# Tuning a minibinder against a Curtobacterium GRAM domain-containing protein

The target is a GRAM domain-containing protein from Curtobacterium.

Target sequence: MNGSRGDAERERLDAALLAEEVVLSVAEAKTIIPSTKGLLAITAARVIYTSKRRSWTADLHQAATVSLTRERSRGTIRITSASHVEVFSAKWDAASDLVNVLLTQQAALAEASP

Starting binder: MSLKERAKEKIKEIAEESGAEIISITDGENISVKIRLKNPDGEKAKPYEADFRIDDGRRIRYLDVTYINDKDAPDIAKIFMRMADEIEKILRE

Predicted complex (target, then binder):
Amino acid sequence: MNGSRGDAERERLDAALLAEEVVLSVAEAKTIIPSTKGLLAITAARVIYTSKRRSWTADLHQAATVSLTRERSRGTIRITSASHVEVFSAKWDAASDLVNVLLTQQAALAEASP
Amino acid sequence: MSLKERAKEKIKEIAEESGAEIISITDGENISVKIRLKNPDGEKAKPYEADFRIDDGRRIRYLDVTYINDKDAPDIAKIFMRMADEIEKILRE
């Protein structure tokens, strides 16, 4: 990753974080329609996507389903929350890690708020 | 032994090692695997299903799984992802 290009991507992500919010997992990801390259991140409470063109967030507590599809070296993550479906493409290892962290944090939130 | 048969054997091995019960393994366009975690208190855990597509003479094309917000989902995800990784190793021999 080019240093200055990576710095700009990370700066956009950092600007989208809440105070004291820590990124637990992050990777480059593309949206599908339109295809836009950005960063997809998981925190203890949220899923965050940022790019030059848009940003999107969802509370982990409110994500109803998460689908993970692998085709060769690429992973597709589909997150359904309320009336929204967002679809992301990333390298398989990154997609796998993002989903593992997401599910773990989602389960931890459920335990903390019975 | 065909690639699908080897994949099914690996799936069974991983489920047993991971403390998961196999509810079904079915063959069709995909190998569909339904599992659940073994629950020591006797209550049956919620089942999860994964689809693995394997063509003879070709590499595995996909894993496809949907997770819901459930306490078992993180552990199930690790099991299915390990199955996908181990099947890929078989295909690369």
């Amino acid at each position: 990753m080019n240093g200055s290009r990576g710095d700009a991507e990370r700066e956009r992500l950092d600007a989208a974080l809440l105070a004291e919010e820590v990124v637990l997992s992050v990777a480059e990801a593309k949206t599908i329609i339109p295809s836009t390259k950005g960063l997809l991140a998981i925190t203890a409470a949220r899923v965050i996507y940022t790019s030059k063109r848009r940003s999107w967030t969802a509370d982990l507590h409110q994500a109803a389903t998460v689908s993970l599809t692998r085709e060769r070296s690429r992973g597709t993550i589909r997150i359904t929350s309320a009336s929204h479906v967002e679809v992301f493409s990333a390298k398989w290892d990154a997609a796998s890690d993002l989903v593992n962290v997401l599910l773990t944090q989602q389960a931890a939130l459920a335990e903390a708020s019975p | 032994m065909s690639l699908k048969e080897r994949a099914k054997e690996k799936i069974k091995e991983i489920a047993e090692e991971s403390g998961a019960e196999i509810i079904s393994i079915t063959d069709g366009e995909n190998i569909s695997v339904k599992i659940r975690l073994k629950n020591p208190d006797g209550e049956k855990a919620k089942p999860y299903e994964a689809d693995f597509r394997i063509d003879d003479g070709r590499r595995i094309r996909y894993l496809d799984v949907t997770y819901i917000n459930d306490k078992d989902a993180p552990d199930i995800a690790k099991i299915f992802m390990r199955m996908a990784d181990e099947i890929e190793k078989i295909l690369r021999e």

Nothing here is measured; every structure and every effect on binding is a prediction.

## The loop after the binder's fourth strand

The mutation p.Asp70Lys reverses the charge of a binder loop residue that only grazes target Ala107. Is binding tightened or loosened? Greatly loosened, by the look of the prediction. The binder can no longer be placed on the target with confidence. So faint a contact does not explain this, though the aspartate may help shape the loop. The starting binder remains the baseline, the design to beat.

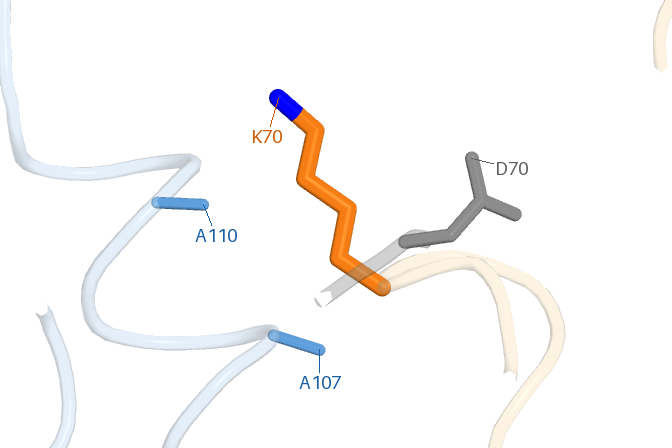
Binder p.Asp70Lys near target Ala107 and Ala110, with the old side chain gray, the new one orange and target residues blue. Throughout, dashed lines are the polar contacts of just the one model drawn; some don't hold up in repeat predictions, and the text doesn't count them.

Next, p.Asp70Tyr/p.Ala73Tyr changes that aspartate along with Ala73, which brushes target Leu103 from the binder's second helix. Which binds more strongly, this design or the baseline? The baseline, by a wide predicted margin. Again no reliable placement emerges. Two rings may crowd the site, but losing Asp70, common to both designs so far, could be enough.

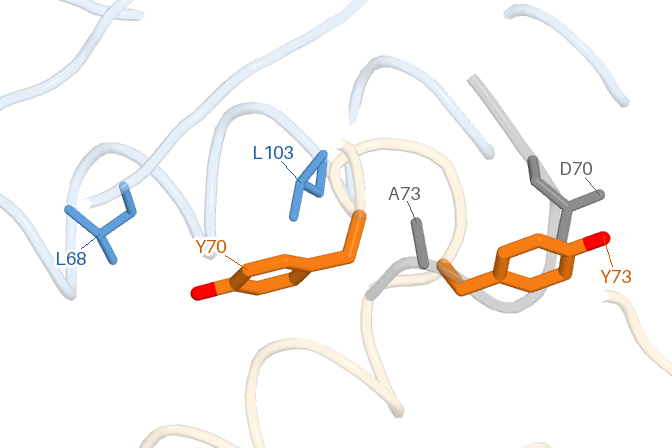
Binder p.Asp70Tyr/p.Ala73Tyr laid onto the earlier pose, with target Leu68 and Leu103.

## The fourth strand and second helix

On the binder's fourth strand, p.Tyr67Met/p.Ile68Val replaces two neighbors. Tyr67 hydrogen-bonds backbone to backbone with target Val66 and rests against target Val99 and Leu103, while Ile68 skims target Ala64, Thr65 and Gln106. Tighter, looser or the same? Looser, in the model. Met67 keeps only the Leu103 contact, Val68 stays peripheral, and binder Thr66 loses its hydrogen bond to target Ser67. The smaller side chains may hold this end of the strand less securely.

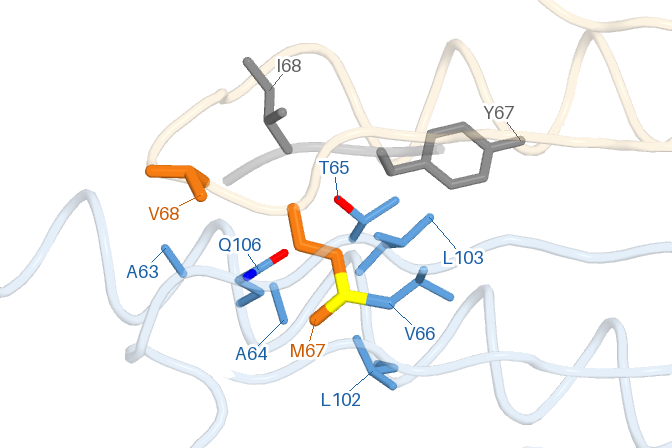
Binder p.Tyr67Met/p.Ile68Val, with the old binder laid onto the new pose, near target Ala64, Val66, Leu103 and Gln106.

Earlier in the strand, p.Tyr62Lys removes a ring that leans on target Thr69. Does this disrupt association? No, it is predicted to promote it, and Lys62 joins the baseline. The lysine just reaches target Arg70, and binder Met81 slips away from target Ser96 and Asn100, so the contacts hardly explain the gain. A flexible, positive side chain may suit this polar patch, with the target's acidic Glu71 nearby.

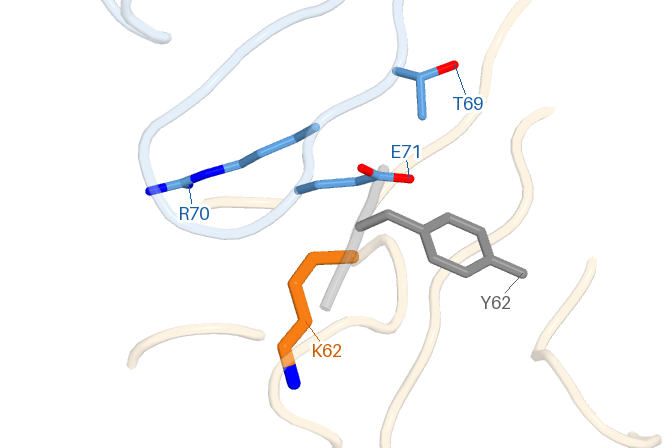
Binder p.Tyr62Lys with target Thr69, Arg70 and Glu71.

In the binder's second helix, p.Ala77Leu/p.Phe80Tyr alters Ala77, which scarcely reaches target Asn100 and Leu103, and Phe80, which has no lasting contact with the target. On a budget that covers only improvements, does it qualify? It does: predicted binding goes up, and both mutations are kept.

Leu77 settles against Asn100 and Leu103, while Tyr80 stays out of contact. Binder Ala73 closes on target Leu103 and binder Asp64 on target Thr69, though binder Tyr67 leaves target Val99. The larger hydrophobic side chain at 77 plausibly fills a gap between the helices, but the two mutations are not tested apart.

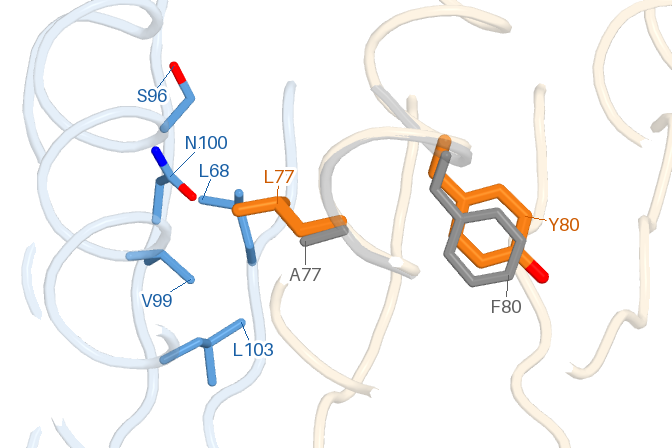
Binder p.Ala77Leu/p.Phe80Tyr with target Val99, Asn100 and Leu103.

With p.Leu63Ala/p.Ile68Gly, two binder strand residues shrink: Leu63, whose backbone bonds to that of target Arg70, and Ile68, lightly touching target Ala64, Thr65 and Gln106. What would you anticipate? The prediction is a steep decline, so the baseline stands. Ala63 retains the backbone bond and Gly68 makes only glancing contacts, but binder Thr66 comes away from target Thr65. Glycine is a poor strand former and may let this stretch fray.

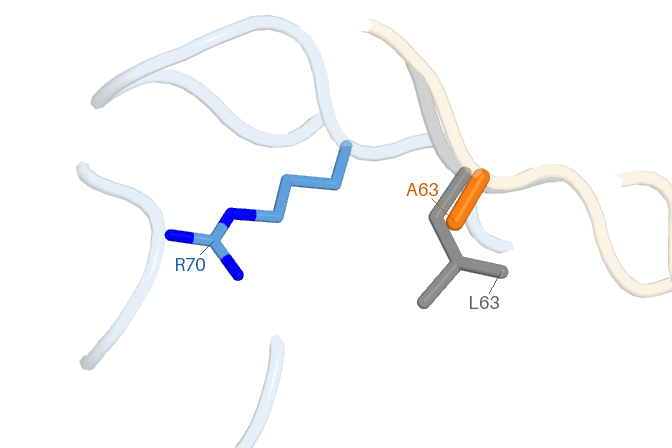
Binder p.Leu63Ala beside target Arg70.

In p.Arg61His/p.Leu77Val, the binder gives up Arg61, a strand residue close to the like-charged target Arg72, and Leu77, nestled against target Asn100 and Leu103. Does binding tighten or loosen? It loosens sharply in the model. His61 skims target Arg70, Glu71 and Arg72, Val77 holds only Leu103, and the hydrogen bond from binder Thr66 to target Ser67 disappears. Valine's shorter reach and poorer fit in helices may outweigh any relief from repulsion, though the histidine could also be costly.

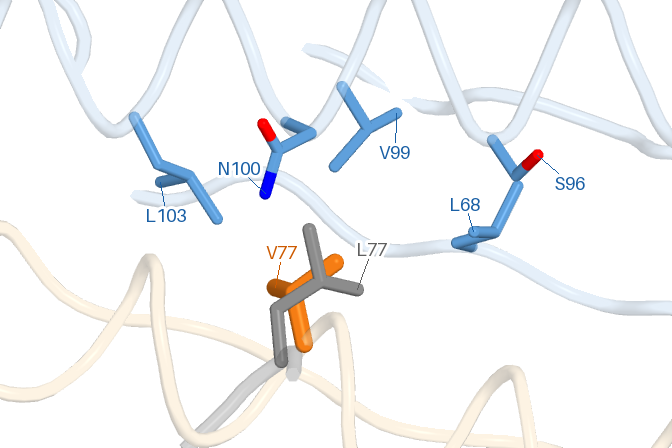
Binder p.Leu77Val with target Val99, Asn100 and Leu103.

Now p.Asn69Pro/p.Pro74Ala changes the binder's loop and helix. Asn69 shares a backbone hydrogen bond with target Ala64 and lies against target Gln106, while Pro74 sits on target Leu103, Thr104 and Ala107. Which ranks higher, design or baseline? The baseline is predicted to bind far more strongly. Pro69 touches Ala64 without the bond, and Ala74 merely brushes the target helix. Proline has no backbone NH to donate and alanine offers less surface, so either could be responsible.

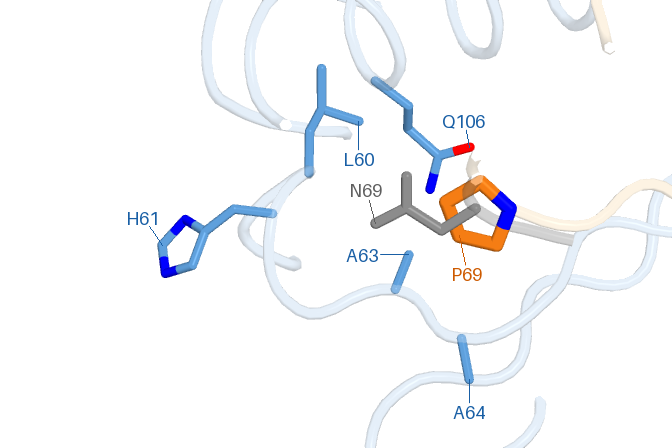
Binder p.Asn69Pro with target Ala63, Ala64 and Gln106.

Back on the binder strand, p.Lys62Leu/p.Tyr67Trp replaces Lys62, which now lies along target Thr69 and Glu71, and Tyr67, which engages target Val66 and Leu103. What is the verdict? Much looser, as computed. Both new side chains make only faint contact, and backbone bonds to target Val66, Leu68 and Arg70 all vanish. New contacts, including a salt bridge from binder Arg61 to target Glu71, do not compensate. The bulkier tryptophan may pry the strands apart, and leucine may suit the polar patch poorly.

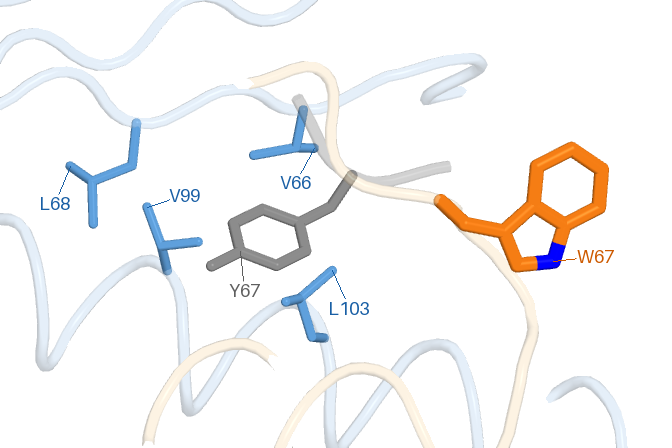
Binder p.Tyr67Trp with target Val66, Leu68, Val99 and Leu103.

## Where the two strands pair

Mid-strand, p.Asp64His/p.Val65Ala swaps binder Asp64, which touches and hydrogen-bonds to target Thr69, and binder Val65, which pairs with the backbone of target Leu68. Is association disrupted? No, the model has it promoted, and both mutations enter the baseline. His64 and Ala65 preserve both hydrogen bonds and add nothing obvious. Removing a charge or some bulk might let the strands sit together more comfortably, but the contacts do not settle it.

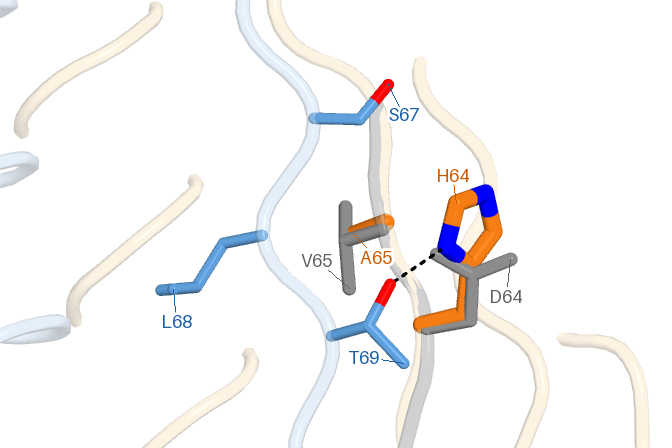
Binder p.Asp64His/p.Val65Ala opposite target Ser67, Leu68 and Thr69.

The pair p.Leu63Phe/p.Tyr67Gln changes binder residues that bond to the backbones of target Arg70 and Val66, with Tyr67 also resting on target Leu103. If only gains are worth paying for, does it make the cut? It doesn't: predicted binding falls a long way, and the model cannot settle on how the proteins meet. Polar glutamine is probably a poor partner for Leu103, and phenylalanine may be too large at 63.

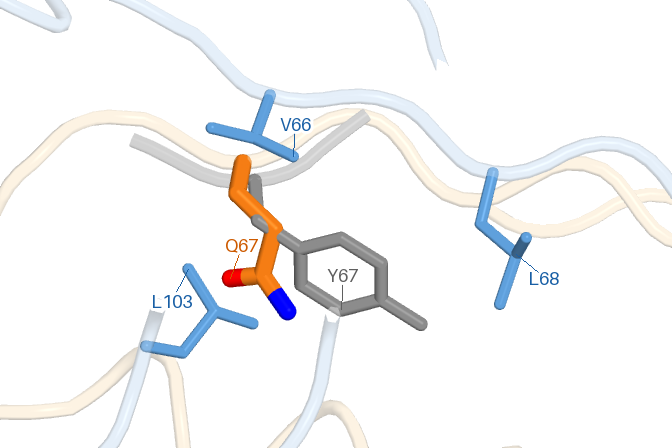
Binder p.Tyr67Gln with target Val66, Leu68 and Leu103.

A charge reversal, p.Arg59Glu, affects a binder strand residue in passing contact with target Arg72. What would you expect? The model shows essentially no change, and Arg59 stays. Glu59 does form salt bridges with target Arg70 and Arg72. Exposed ion pairs often yield little because water already satisfies the charges, which may be the case here.

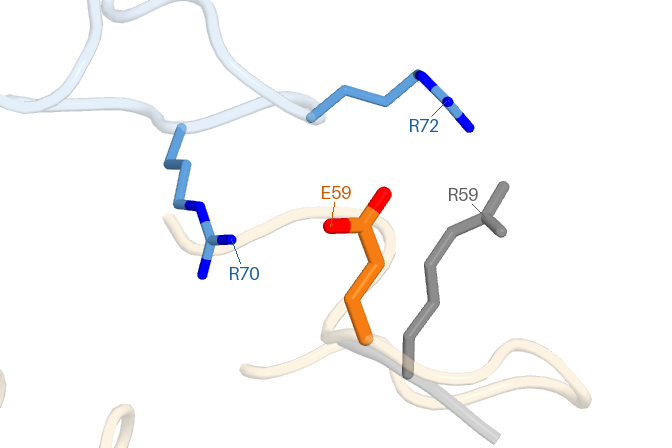
Binder p.Arg59Glu with target Arg70 and Arg72.

With p.Leu63Glu/p.Tyr67Met, the binder again changes its backbone partners for target Arg70 and Val66, including the ring against target Leu103. Is binding tightened or loosened? Strongly loosened, the prediction suggests. Both backbone bonds survive, Met67 reaches Leu103, and Glu63 gains a salt bridge with Arg70. However, binder Glu88 loses its own bridge to that arginine, and binder Thr66 leaves target Thr65. One ion pair simply replaces another, and methionine may fill the tyrosine's space poorly.

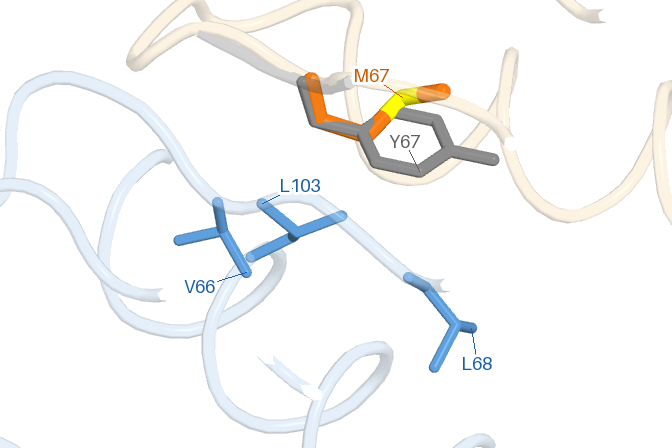
Binder p.Tyr67Met with target Val66, Leu68 and Leu103.

In p.Leu63Ala/p.Ala65Ser, the binder residues replaced pair with the backbones of target Arg70 and Leu68. Does the design or the baseline bind more strongly? Neither; they look equivalent in the model, so the baseline stays. Both backbone bonds hold, and binder Met81 gains target Ser96, although the Glu88 salt bridge and the Thr66 contact with target Thr65 are lost. Since Ala63 is tolerated here, Gly68 becomes the likelier cause of the earlier drop with p.Leu63Ala/p.Ile68Gly.

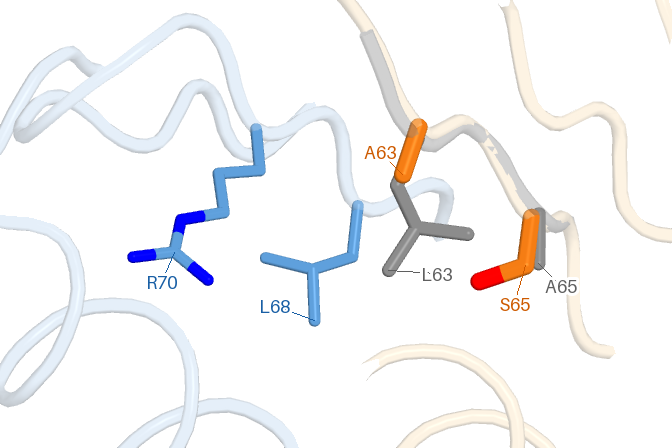
Binder p.Leu63Ala/p.Ala65Ser with target Leu68 and Arg70.

## Helix packing and strand side chains

On the binder helix, p.Leu77Met/p.Met81Ala replaces Leu77, now lodged against target Val99, Asn100 and Leu103, and Met81, which meets target Trp92. Tighter, looser or unchanged? Looser, by prediction. Met77 keeps the leucine's partners and adds target Ser96, but Ala81 hardly reaches Trp92. Binder Pro74 and Lys78 gain contact with Asn100, Pro74 leaves target Ala107, and binder Asp85 takes over the salt bridge from Glu88. A gap beside Trp92 may cost more than the new contacts return.

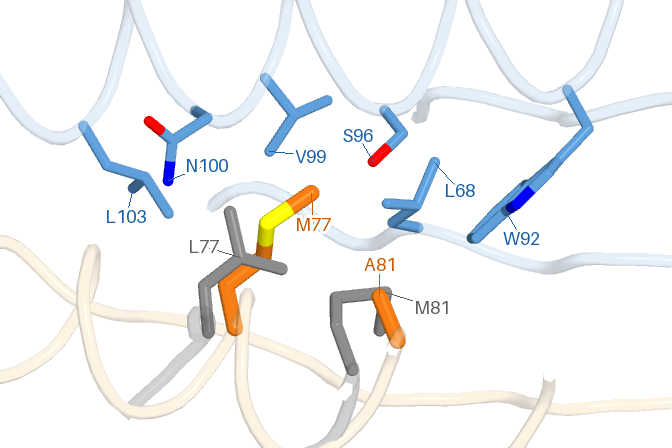
Binder p.Leu77Met/p.Met81Ala with target Trp92, Ser96, Val99, Asn100 and Leu103.

Next, p.Arg59Tyr/p.Arg61Trp replaces two binder strand arginines, the first skirting target Arg72 and the second target Arg70, Glu71 and Arg72. Does it disrupt association? Yes, severely, in the model. Tyr59 finds no lasting partner and Trp61 only grazes Arg70. Such slight contacts leave the size of the drop unexplained, though large rings may suit this charged edge badly.

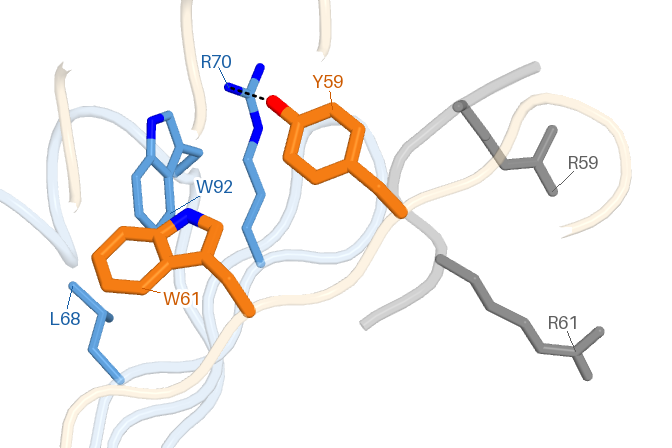
Binder p.Arg59Tyr/p.Arg61Trp, with the old binder laid onto the new pose, near target Leu68, Arg70 and Trp92.

The single mutation p.Leu63Ile reshapes the binder residue bonded to the backbone of target Arg70. Does it earn a place on an improvements-only budget? It doesn't; predicted binding is flat. Ile63 keeps the bond and adds close contact with Arg70. As the alanine also suggested, the backbone seems to do most of the work here.

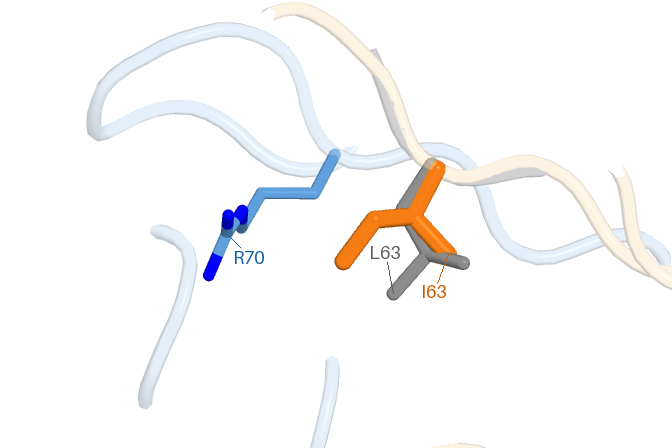
Binder p.Leu63Ile beside target Arg70.

With p.His64Asn/p.Ala65Thr, the binder exchanges the residues that hydrogen-bond to target Thr69 and to the backbone of target Leu68. What outcome would you anticipate? Essentially no predicted change, leaving the baseline in place. Both bonds persist and Thr65 adds another to the Leu68 backbone, while binder Thr66 loses touch with target Thr65. These changes may offset one another, with asparagine standing in for histidine.

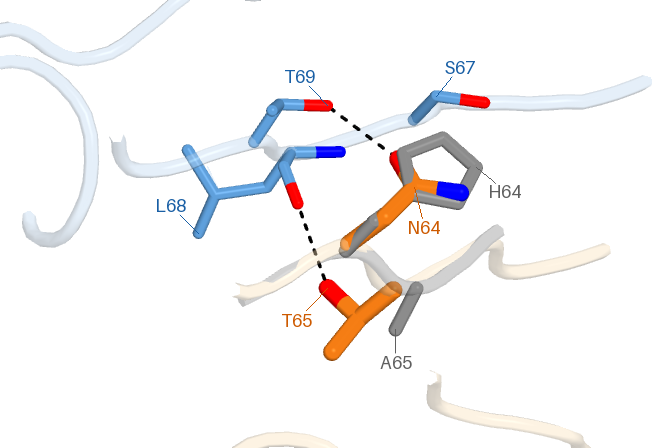
Binder p.His64Asn/p.Ala65Thr opposite target Ser67, Leu68 and Thr69.

## The interface as a whole

The best design carries p.Tyr62Lys/p.Asp64His/p.Val65Ala/p.Ala77Leu/p.Phe80Tyr. It is predicted to bind far better than the starting binder, and its interface is modelled with confidence.

Final binder: MSLKERAKEKIKEIAEESGAEIISITDGENISVKIRLKNPDGEKAKPYEADFRIDDGRRIRKLHATYINDKDAPDILKIYMRMADEIEKILRE

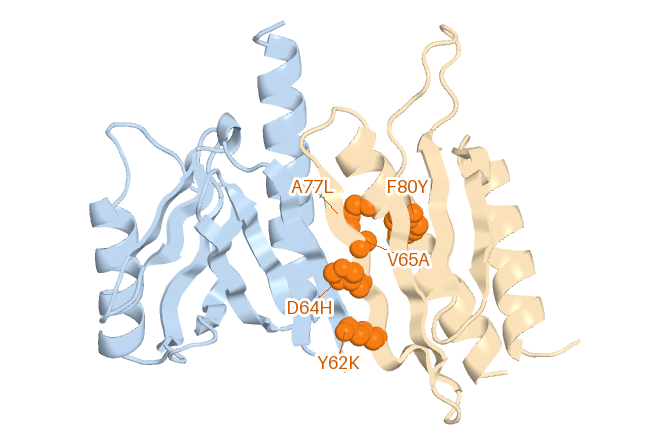
The final complex, with the target pale blue, the binder pale orange and side chains that differ from the start as orange spheres.

The predictions favor a binder that pairs strand to strand, with positions 63, 65 and 67 bonded to the backbones of target Arg70, Leu68 and Val66. Leucine, isoleucine or alanine can serve at 63, and a small residue such as alanine, serine or threonine at 65. Between them, histidine or asparagine at 64 hydrogen-bonds to target Thr69, and Thr66 to target Ser67. Lysine is preferred over tyrosine at 62. Every design that replaces binder Tyr67 or Ile68 fares worse, though always with a second mutation present.

Against the target's helix, the predictions favor hydrophobic side chains of the right reach: Pro74 at target Leu103, Thr104 and Ala107, Leu77 at target Val99, Asn100 and Leu103, and Met81 at target Trp92. They also favor keeping Asn69 and Asp70 in the binder's loop, and Arg61 on its strand.

The changes to avoid, on these predictions, are glycine in the pairing strand, proline at 69, smaller helix side chains at the interface, and large rings at the loop or the charged edge. Binder Glu88 bridges to target Arg70, but adding salt bridges to the target's arginines brings no predicted gain.